# Designing a helical minibinder against SNF11

The target is SNF11, a transcription regulatory protein from Saccharomycetaceae and a subunit of the yeast SWI/SNF chromatin-remodelling complex. The site spans two of its helices and the glycine-rich loop between them, and the binder is a 68-residue, two-helix miniprotein.

Target sequence: MEIGDSYQSQEGFGQGVPRAEDEQLQYKIQLLLHINSILLARVMQMAGGNGEGSVPEQLQPIASQYLKRVHANLQCISQINQGARSAKPLISDAPQLLVQQPAQDILAKLYLLMTRVFEIW

Starting binder: NIAKKIKKRKLQGIDEMKEAIERLIKIFDNKGSPDSKKEIKRILKRIMKLLSKVKSLKDLMAAAAAAQ

Structure prediction before any mutation:
Amino acid sequence: MEIGDSYQSQEGFGQGVPRAEDEQLQYKIQLLLHINSILLARVMQMAGGNGEGSVPEQLQPIASQYLKRVHANLQCISQINQGARSAKPLISDAPQLLVQQPAQDILAKLYLLMTRVFEIW
Amino acid sequence: NIAKKIKKRKLQGIDEMKEAIERLIKIFDNKGSPDSKKEIKRILKRIMKLLSKVKSLKDLMAAAAAAQ
């Protein structure tokens, strides 16, 4: 078993190389895309429910918060895809939540999960 | 090969979404003129289409990996 042609490198991309890290990076990417789907769905609701583009003036800064988080998550995905294995989203706190029970909202829970996943993995 | 082309198309979709998102942020941070309604609608539609493409490419890669 040579290092260049070793069985370790071939089997599951090297048993001595962290294959679990590649799966962790894919999980991070999928988590960020899922969060972005929810963030964008809520922006669509602010824009008239079908993205008709009519956003009430008081909601425009909140829509901007959501979009800035979508952008930060996309930048993180790009960094991961370019090999930055330690990349984190630039904005790690949840945006303003327009719900009766913010702490029970799925988006708040996903941001807590995101922070923990990116800190531990 | 096919995996390389799928990765390249995924990266292109992410870059295009970033640009579209940046334009929306600029619109909402600066103002909301009457003409902005049509542009916001167009950009949102484009972002949702790009998001669907990026998610579909992941499914294609998962299917290709399972077939191997």

Binder helix 1 lies along the target helix bearing Leu67, His71 and Leu74. Binder helix 2 runs from the target loop around Gly53 past target Met44, Leu40 and Leu33.

All structures and outcomes here come from comparing computed interfaces, and none is measured. Each variant makes substitutions in the incumbent, the best binder so far, and is judged against it.

## 1. I21W/L24Y/K31L

I21W/L24Y/K31L is expected to weaken binding greatly. In the incumbent, binder Ile21 sits against target Leu67, Val70 and His71, binder Leu24 also meets Leu67, and binder loop residue Lys31 only grazes target Gln60. The variant has no reliable pose. Two aromatic rings may overcrowd a patch fitted by aliphatic side chains, though their effects cannot be separated from that of K31L.

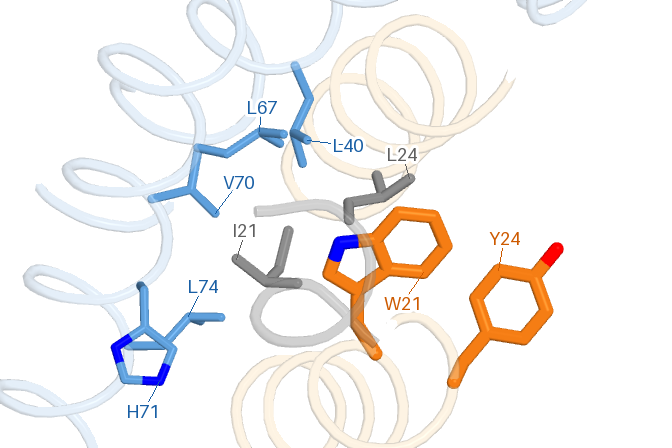
I21W and L24Y, laid onto the earlier pose near target Leu67, Val70 and His71, with old side chains gray, new ones orange and target residues blue. Only one of the repeated predictions is pictured each time, with dashes for its possible hydrogen bonds; only those that persist from model to model count as bonds in the text.

## 2. E22D/D29E/K37F

The predicted effect of E22D/D29E/K37F on binding is a large reduction. On helix 1, binder Glu22 hydrogen-bonds to target His71, while binder Asp29 hydrogen-bonds to target Ser64 and forms a salt bridge with Lys68. Binder Lys37 rests on target Gly53 and Ser54. No dependable pose emerges for the variant. The acid swaps preserve charge but alter reach, and phenylalanine puts a rigid ring by the loop, so any of them could contribute.

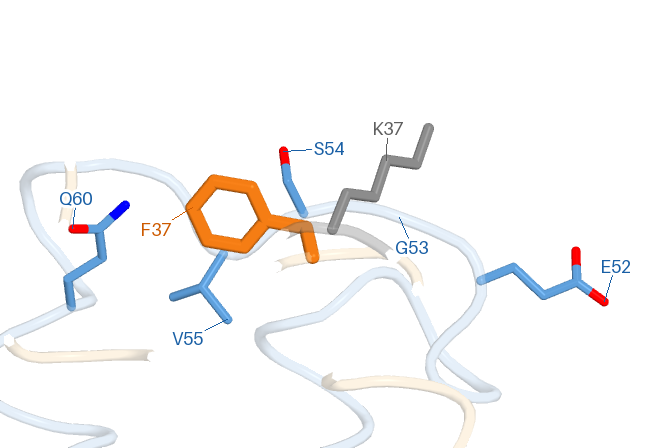
K37F beside target Glu52, Gly53, Ser54 and Val55.

## 3. G32Y/I40A/M48F

Applied to the incumbent, G32Y/I40A/M48F strongly disfavors binding in the model. Binder Gly32 is a loop residue just within reach of target Gln60. On helix 2, Ile40 covers target Gly53, and Met48 lies on target Leu40 and Met44. The variant cannot be placed with confidence. A stiffer turn, lost cover over the target loop and a poorly fitting ring are all plausible causes.

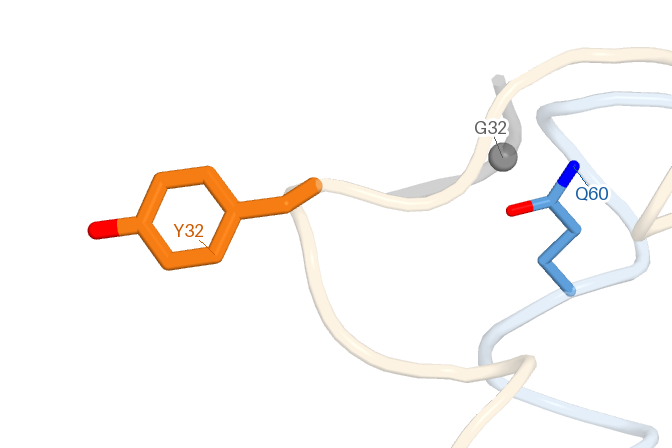
G32Y, laid onto the earlier pose, near target Gln60.

## 4. K10E/I25Q/K41R

When K10E/I25Q/K41R is modelled, the complex is heavily destabilized. Binder Lys10 has no lasting target contact in the incumbent, Ile25 lies against target Leu67 and Lys68, and Lys41 leans on target Glu52. With no trustworthy pose for the variant, the contacts cannot show whether the charge reversal, the polar amide or the larger basic group is responsible.

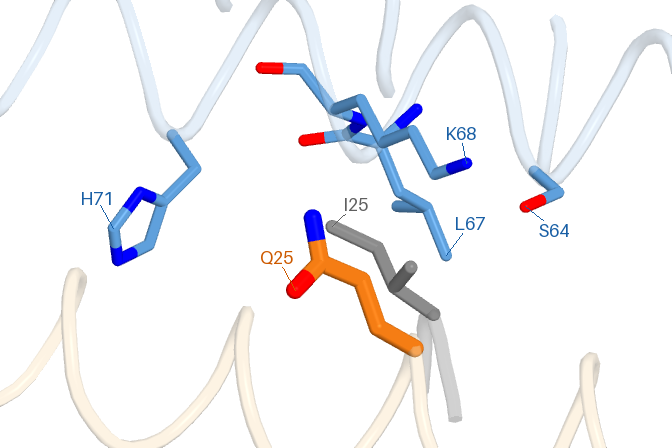
I25Q among target Ser64, Leu67, Lys68 and His71.

## 5. L11V/I25T/L51M

L11V/I25T/L51M is expected to leave binding about unchanged. On helix 1, the shorter Val11 largely withdraws from target Asn81, and Thr25 keeps target Lys68 but loses Leu67. On helix 2, Met51 adds target Leu33 to the Ser37 contact that leucine made. Binder Ala63 and Ala67 also reach target Ser37 and Ala41 respectively, with a backbone hydrogen bond from Ala67 to target Arg42. These gains may offset the losses.

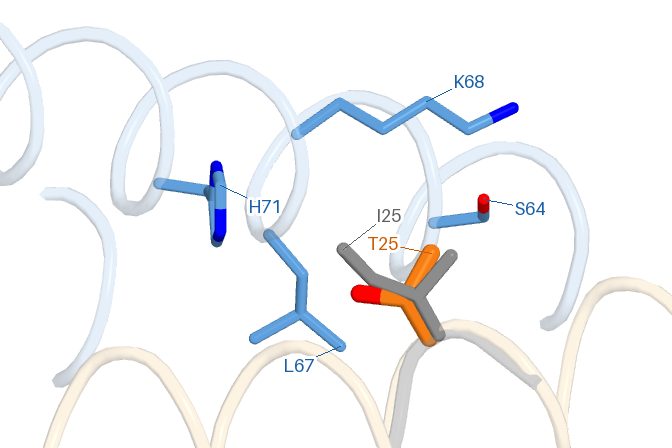
I25T with target Ser64, Leu67, Lys68 and His71.

## 6. K41A

The predicted effect of K41A on binding is neutral. Binder Ala41, on helix 2, still touches target Glu52, as lysine did. This single substitution suggests that the long side chain and its positive charge add little here, despite the neighboring acid.

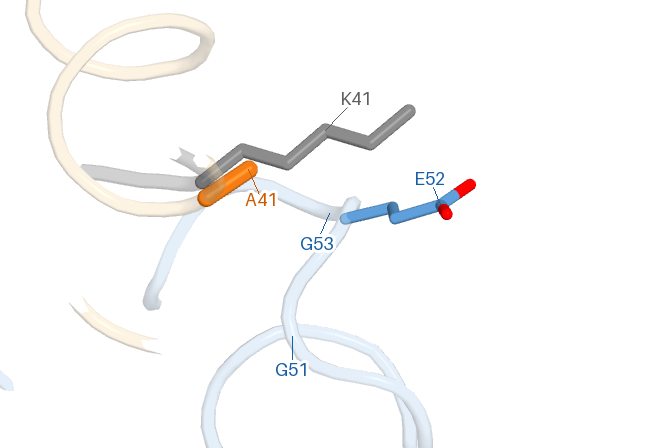
K41A next to target Gly51, Glu52 and Gly53.

## 7. K18Y/I25Y/K37A

Applied to the incumbent, K18Y/I25Y/K37A is predicted to disfavor binding sharply. Binder Lys18 had met target Leu74, Ile25 had met target Leu67 and Lys68, and Lys37 had met the target loop. The variant adopts a different pose in which none of these positions holds a stable contact. Two tyrosines on the same face of helix 1 may be too bulky for the original fit, although the shortened residue 37 could also matter.

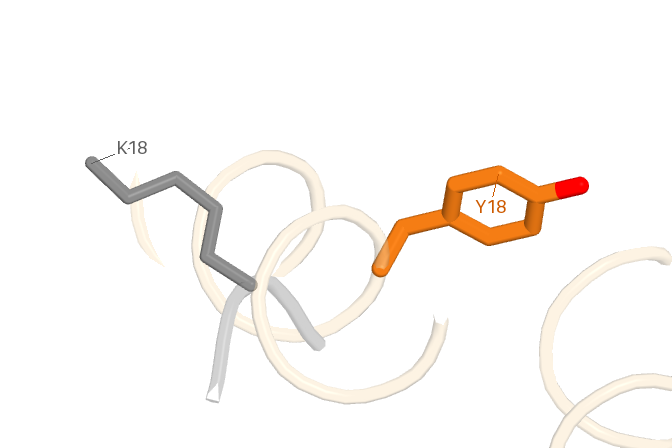
K18Y, with the earlier binder laid onto the variant's pose and no target residue near enough to draw.

## 8. D15N/K18M/I43L

When D15N/K18M/I43L is modelled, the complex is stabilized, and this variant becomes the incumbent. Where binder Lys18 met only target Leu74, Met18 spreads across His71, Leu74 and Gln75. Binder Asn15 skims target Ser78, as aspartate did, and position 43 stays clear of the target. Binder Leu11 gains target Ser78 and Gln82, while binder Lys37 loses target Ser54.

Methionine is flexible like lysine but uncharged, which should suit this partly hydrophobic surface. It is the likeliest contributor, but it is not tested alone.

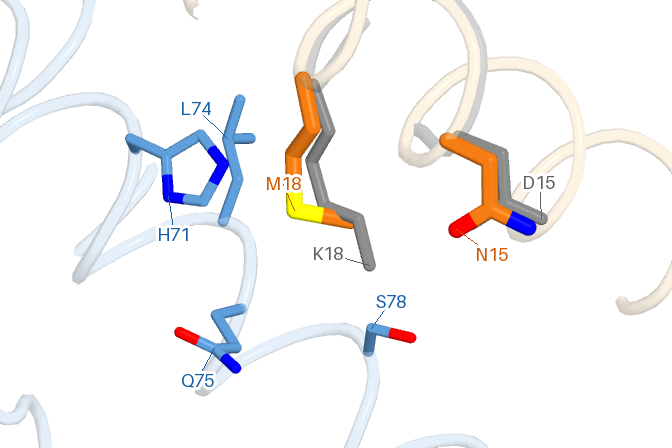
K18M and D15N along target His71, Leu74, Gln75 and Ser78.

## 9. I40N

I40N is expected to weaken binding greatly. Binder Ile40 lies on target Gly53, whereas Asn40 shifts to Ser54. Binder Lys37 loses target Glu52 and Gly53, and binder Leu44 loses target Gly51. New contacts, including a hydrogen bond from binder Lys41 to the target Glu52 backbone, do not appear to compensate.

Glycine leaves its backbone open to close packing, and a substantial nonpolar side chain probably seats helix 2 against it. That reading also fits variant 3, which contains I40A.

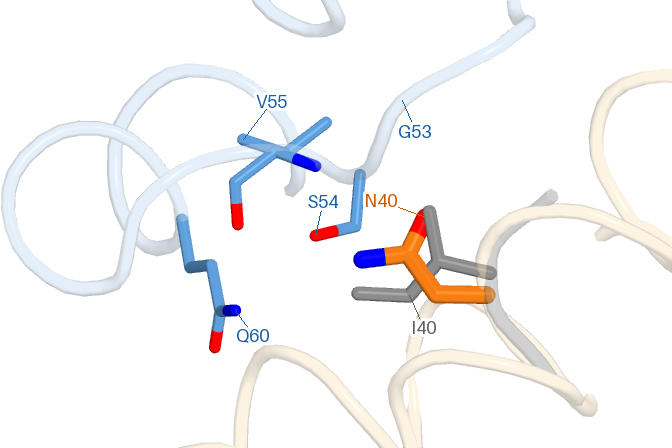
I40N near target Gly53, Ser54, Val55 and Gln60.

## 10. L11Y/M18S/F28L

The predicted effect of L11Y/M18S/F28L on binding is a large reduction. Binder Tyr11 hydrogen-bonds to the backbone of target Asn81 and keeps Gln82, but gives up Ser78. Binder Ser18 replaces methionine's broad packing with a hydrogen bond to target Gln75. Binder Leu28 retains target Val55, Gln60 and Ala63 but lacks phenylalanine's contact with Leu67. Binder Lys37 and Ile40 also leave target Gly53. Together, the new hydrogen bonds seem a poor exchange for the lost packing.

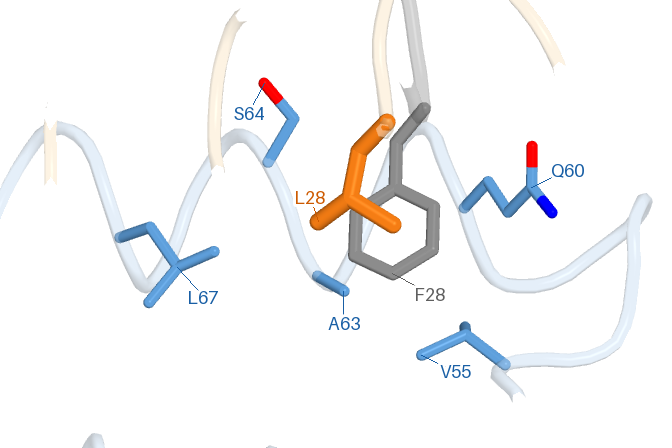
F28L among target Val55, Gln60, Ala63, Ser64 and Leu67.

## 11. I14R/K31M/K55A

Applied to the incumbent, I14R/K31M/K55A strongly disfavors binding in the model. Binder Ile14 sits on target Leu74 and Ile77, Lys31 brushes target Gln60, and Lys55 lies on target Leu33 while hydrogen-bonding to Ser37. The variant's placement is too uncertain to read. Arginine would bring charge to a hydrophobic patch and alanine would remove the hydrogen bond, but neither effect is isolated.

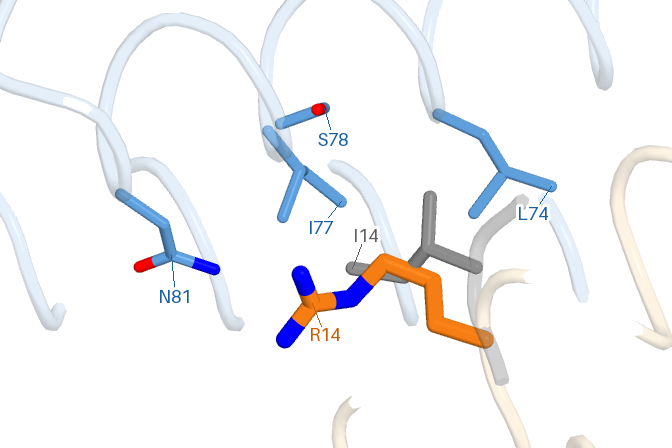
I14R beside target Leu74, Ile77, Ser78 and Asn81.

## 12. A62S

When A62S is modelled, the complex is essentially unaffected. Binder position 62, late in helix 2, makes no persistent target contact as either alanine or serine, so the added hydroxyl probably has little to disturb.

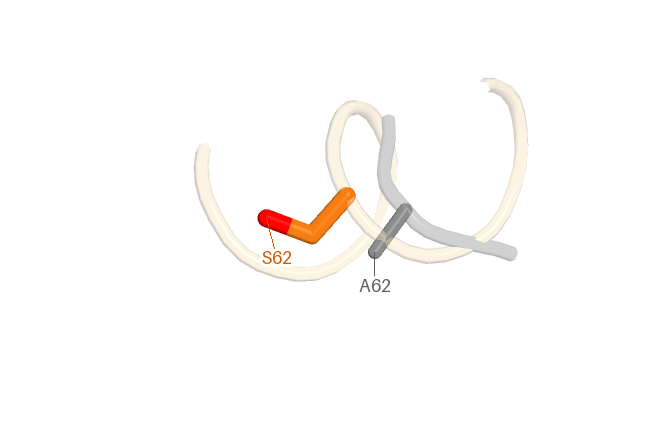
A62S, with no target residue near enough to draw.

## 13. M17L/L24I/I47A

M17L/L24I/I47A is expected to weaken binding. Binder Leu17 and Ile24 keep their predecessors' contacts with target Leu74 and Leu67 respectively, but Ala47 hardly reaches target Leu40, on which isoleucine rested. Binder Leu11 loses target Ser78 and Gln82, and binder Ile14 loses target Ile77, though binder Leu44 gains target Val43. Thinner cover over Leu40 is a plausible cause, as is a shift in how helix 1 sits.

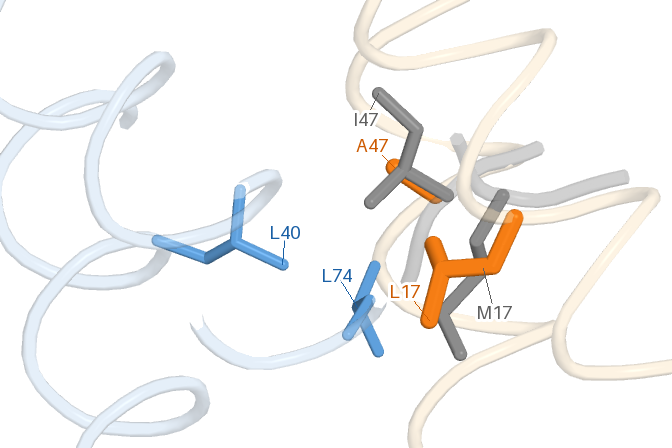
M17L and I47A with target Leu74 and Leu40.

## 14. E22V/I25A/K58W

The predicted effect of E22V/I25A/K58W on binding is roughly neutral. Binder Val22 loses the hydrogen bond to target His71, and Ala25 keeps target Leu67 but not Lys68. On helix 2, Lys58 in the incumbent meets only target Gln30, whereas Trp58 hydrogen-bonds to target Gln26 and contacts Ile29, Leu33, Ile77 and Asn81. Binder Ile21 loses target His71, and binder Val54 loses target Leu33. The ring's wider footprint may balance these losses.

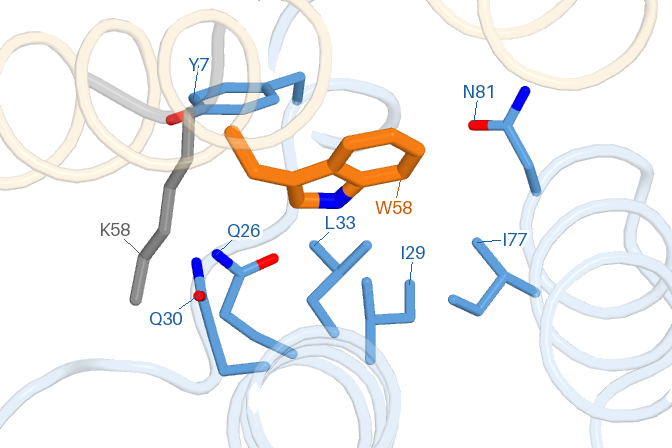
K58W among target Gln26, Ile29, Gln30, Leu33, Ile77 and Asn81.

## 15. K58Q

Applied to the incumbent, K58Q is predicted to favor binding, and the variant becomes the new incumbent. Binder Gln58 keeps target Gln30, adds Ile29 and Leu33, and hydrogen-bonds to Gln26. Farther away, binder Lys10 gains a hydrogen bond to target Asn81 and binder Lys31 a salt bridge with target Glu57, while binder Leu11 loses target Gln82.

The gain belongs to this one substitution. Like tryptophan, glutamine is uncharged and can both pack and donate a hydrogen bond, which likely suits this mixed surface.

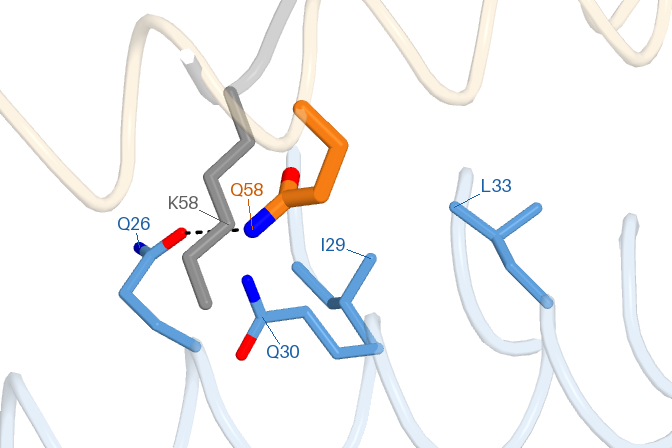
K58Q with target Gln26, Ile29, Gln30 and Leu33.

## 16. A66P

When A66P is modelled, the complex is largely unaffected. Binder position 66 has only a glancing contact with target Arg19, before and after. Proline usually disrupts a helix, but this close to the C-terminus it probably costs little.

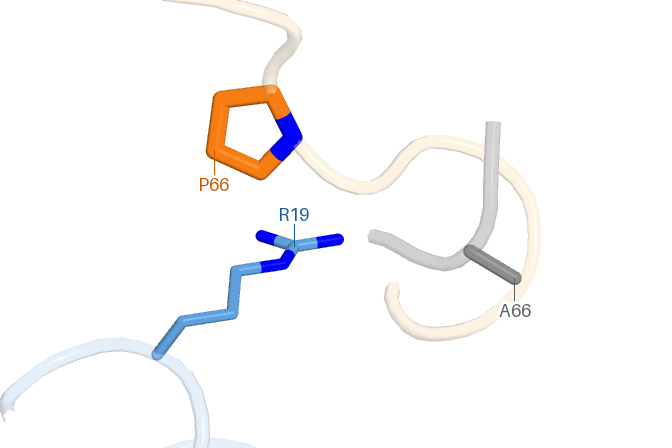
A66P near target Arg19, with the earlier binder laid onto the variant's pose.

## What the predictions favor

The best design is variant 15, which carries D15N/K18M/I43L/K58Q. It is predicted to bind better than the starting design, with a confidently modelled interface.

Final binder: NIAKKIKKRKLQGINEMMEAIERLIKIFDNKGSPDSKKEIKRLLKRIMKLLSKVKSLQDLMAAAAAAQ

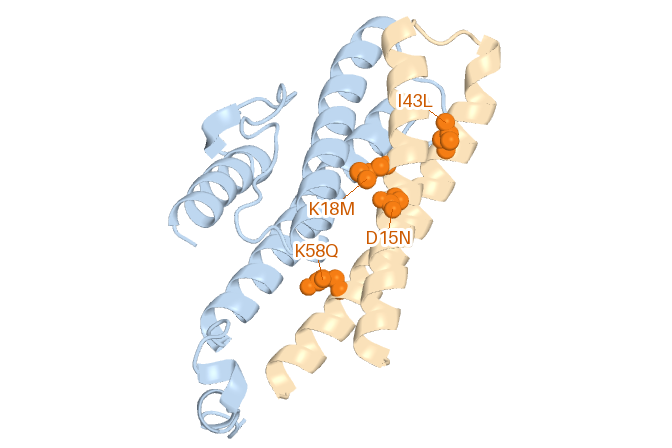
The whole final complex, with the target pale blue, the binder pale orange and side chains that differ from the start as orange spheres.

The predictions favor a continuous nonpolar face on binder helix 1. Ile14, Met17, Met18, Ile21 and Leu24 cover the target stripe from Ile77 to Leu67, and Phe28 links Leu67 to target Val55. On binder helix 2, Ile40 lies over target Gly53, while Leu44, Ile47 and Met48 cover target Met44 and Leu40. These assignments rest mostly on contacts and combined substitutions. The clearest single-position evidence supports isoleucine over asparagine at 40 and glutamine over lysine at 58.

Polar contacts border this core, with binder Asp29 meeting target Ser64 and Lys68, and binder Lys55 meeting target Ser37. Binder positions 41, 62 and 66 tolerate the substitutions tried, and smaller residues at 22 and 25 can be accommodated in combination with other changes.

The predictions argue against a small polar residue at binder position 40. With less certainty, they also discourage large aromatics at 18, 21, 24 and 25, a charge at 14, and trimming the packing side chains at 18, 28 or 47.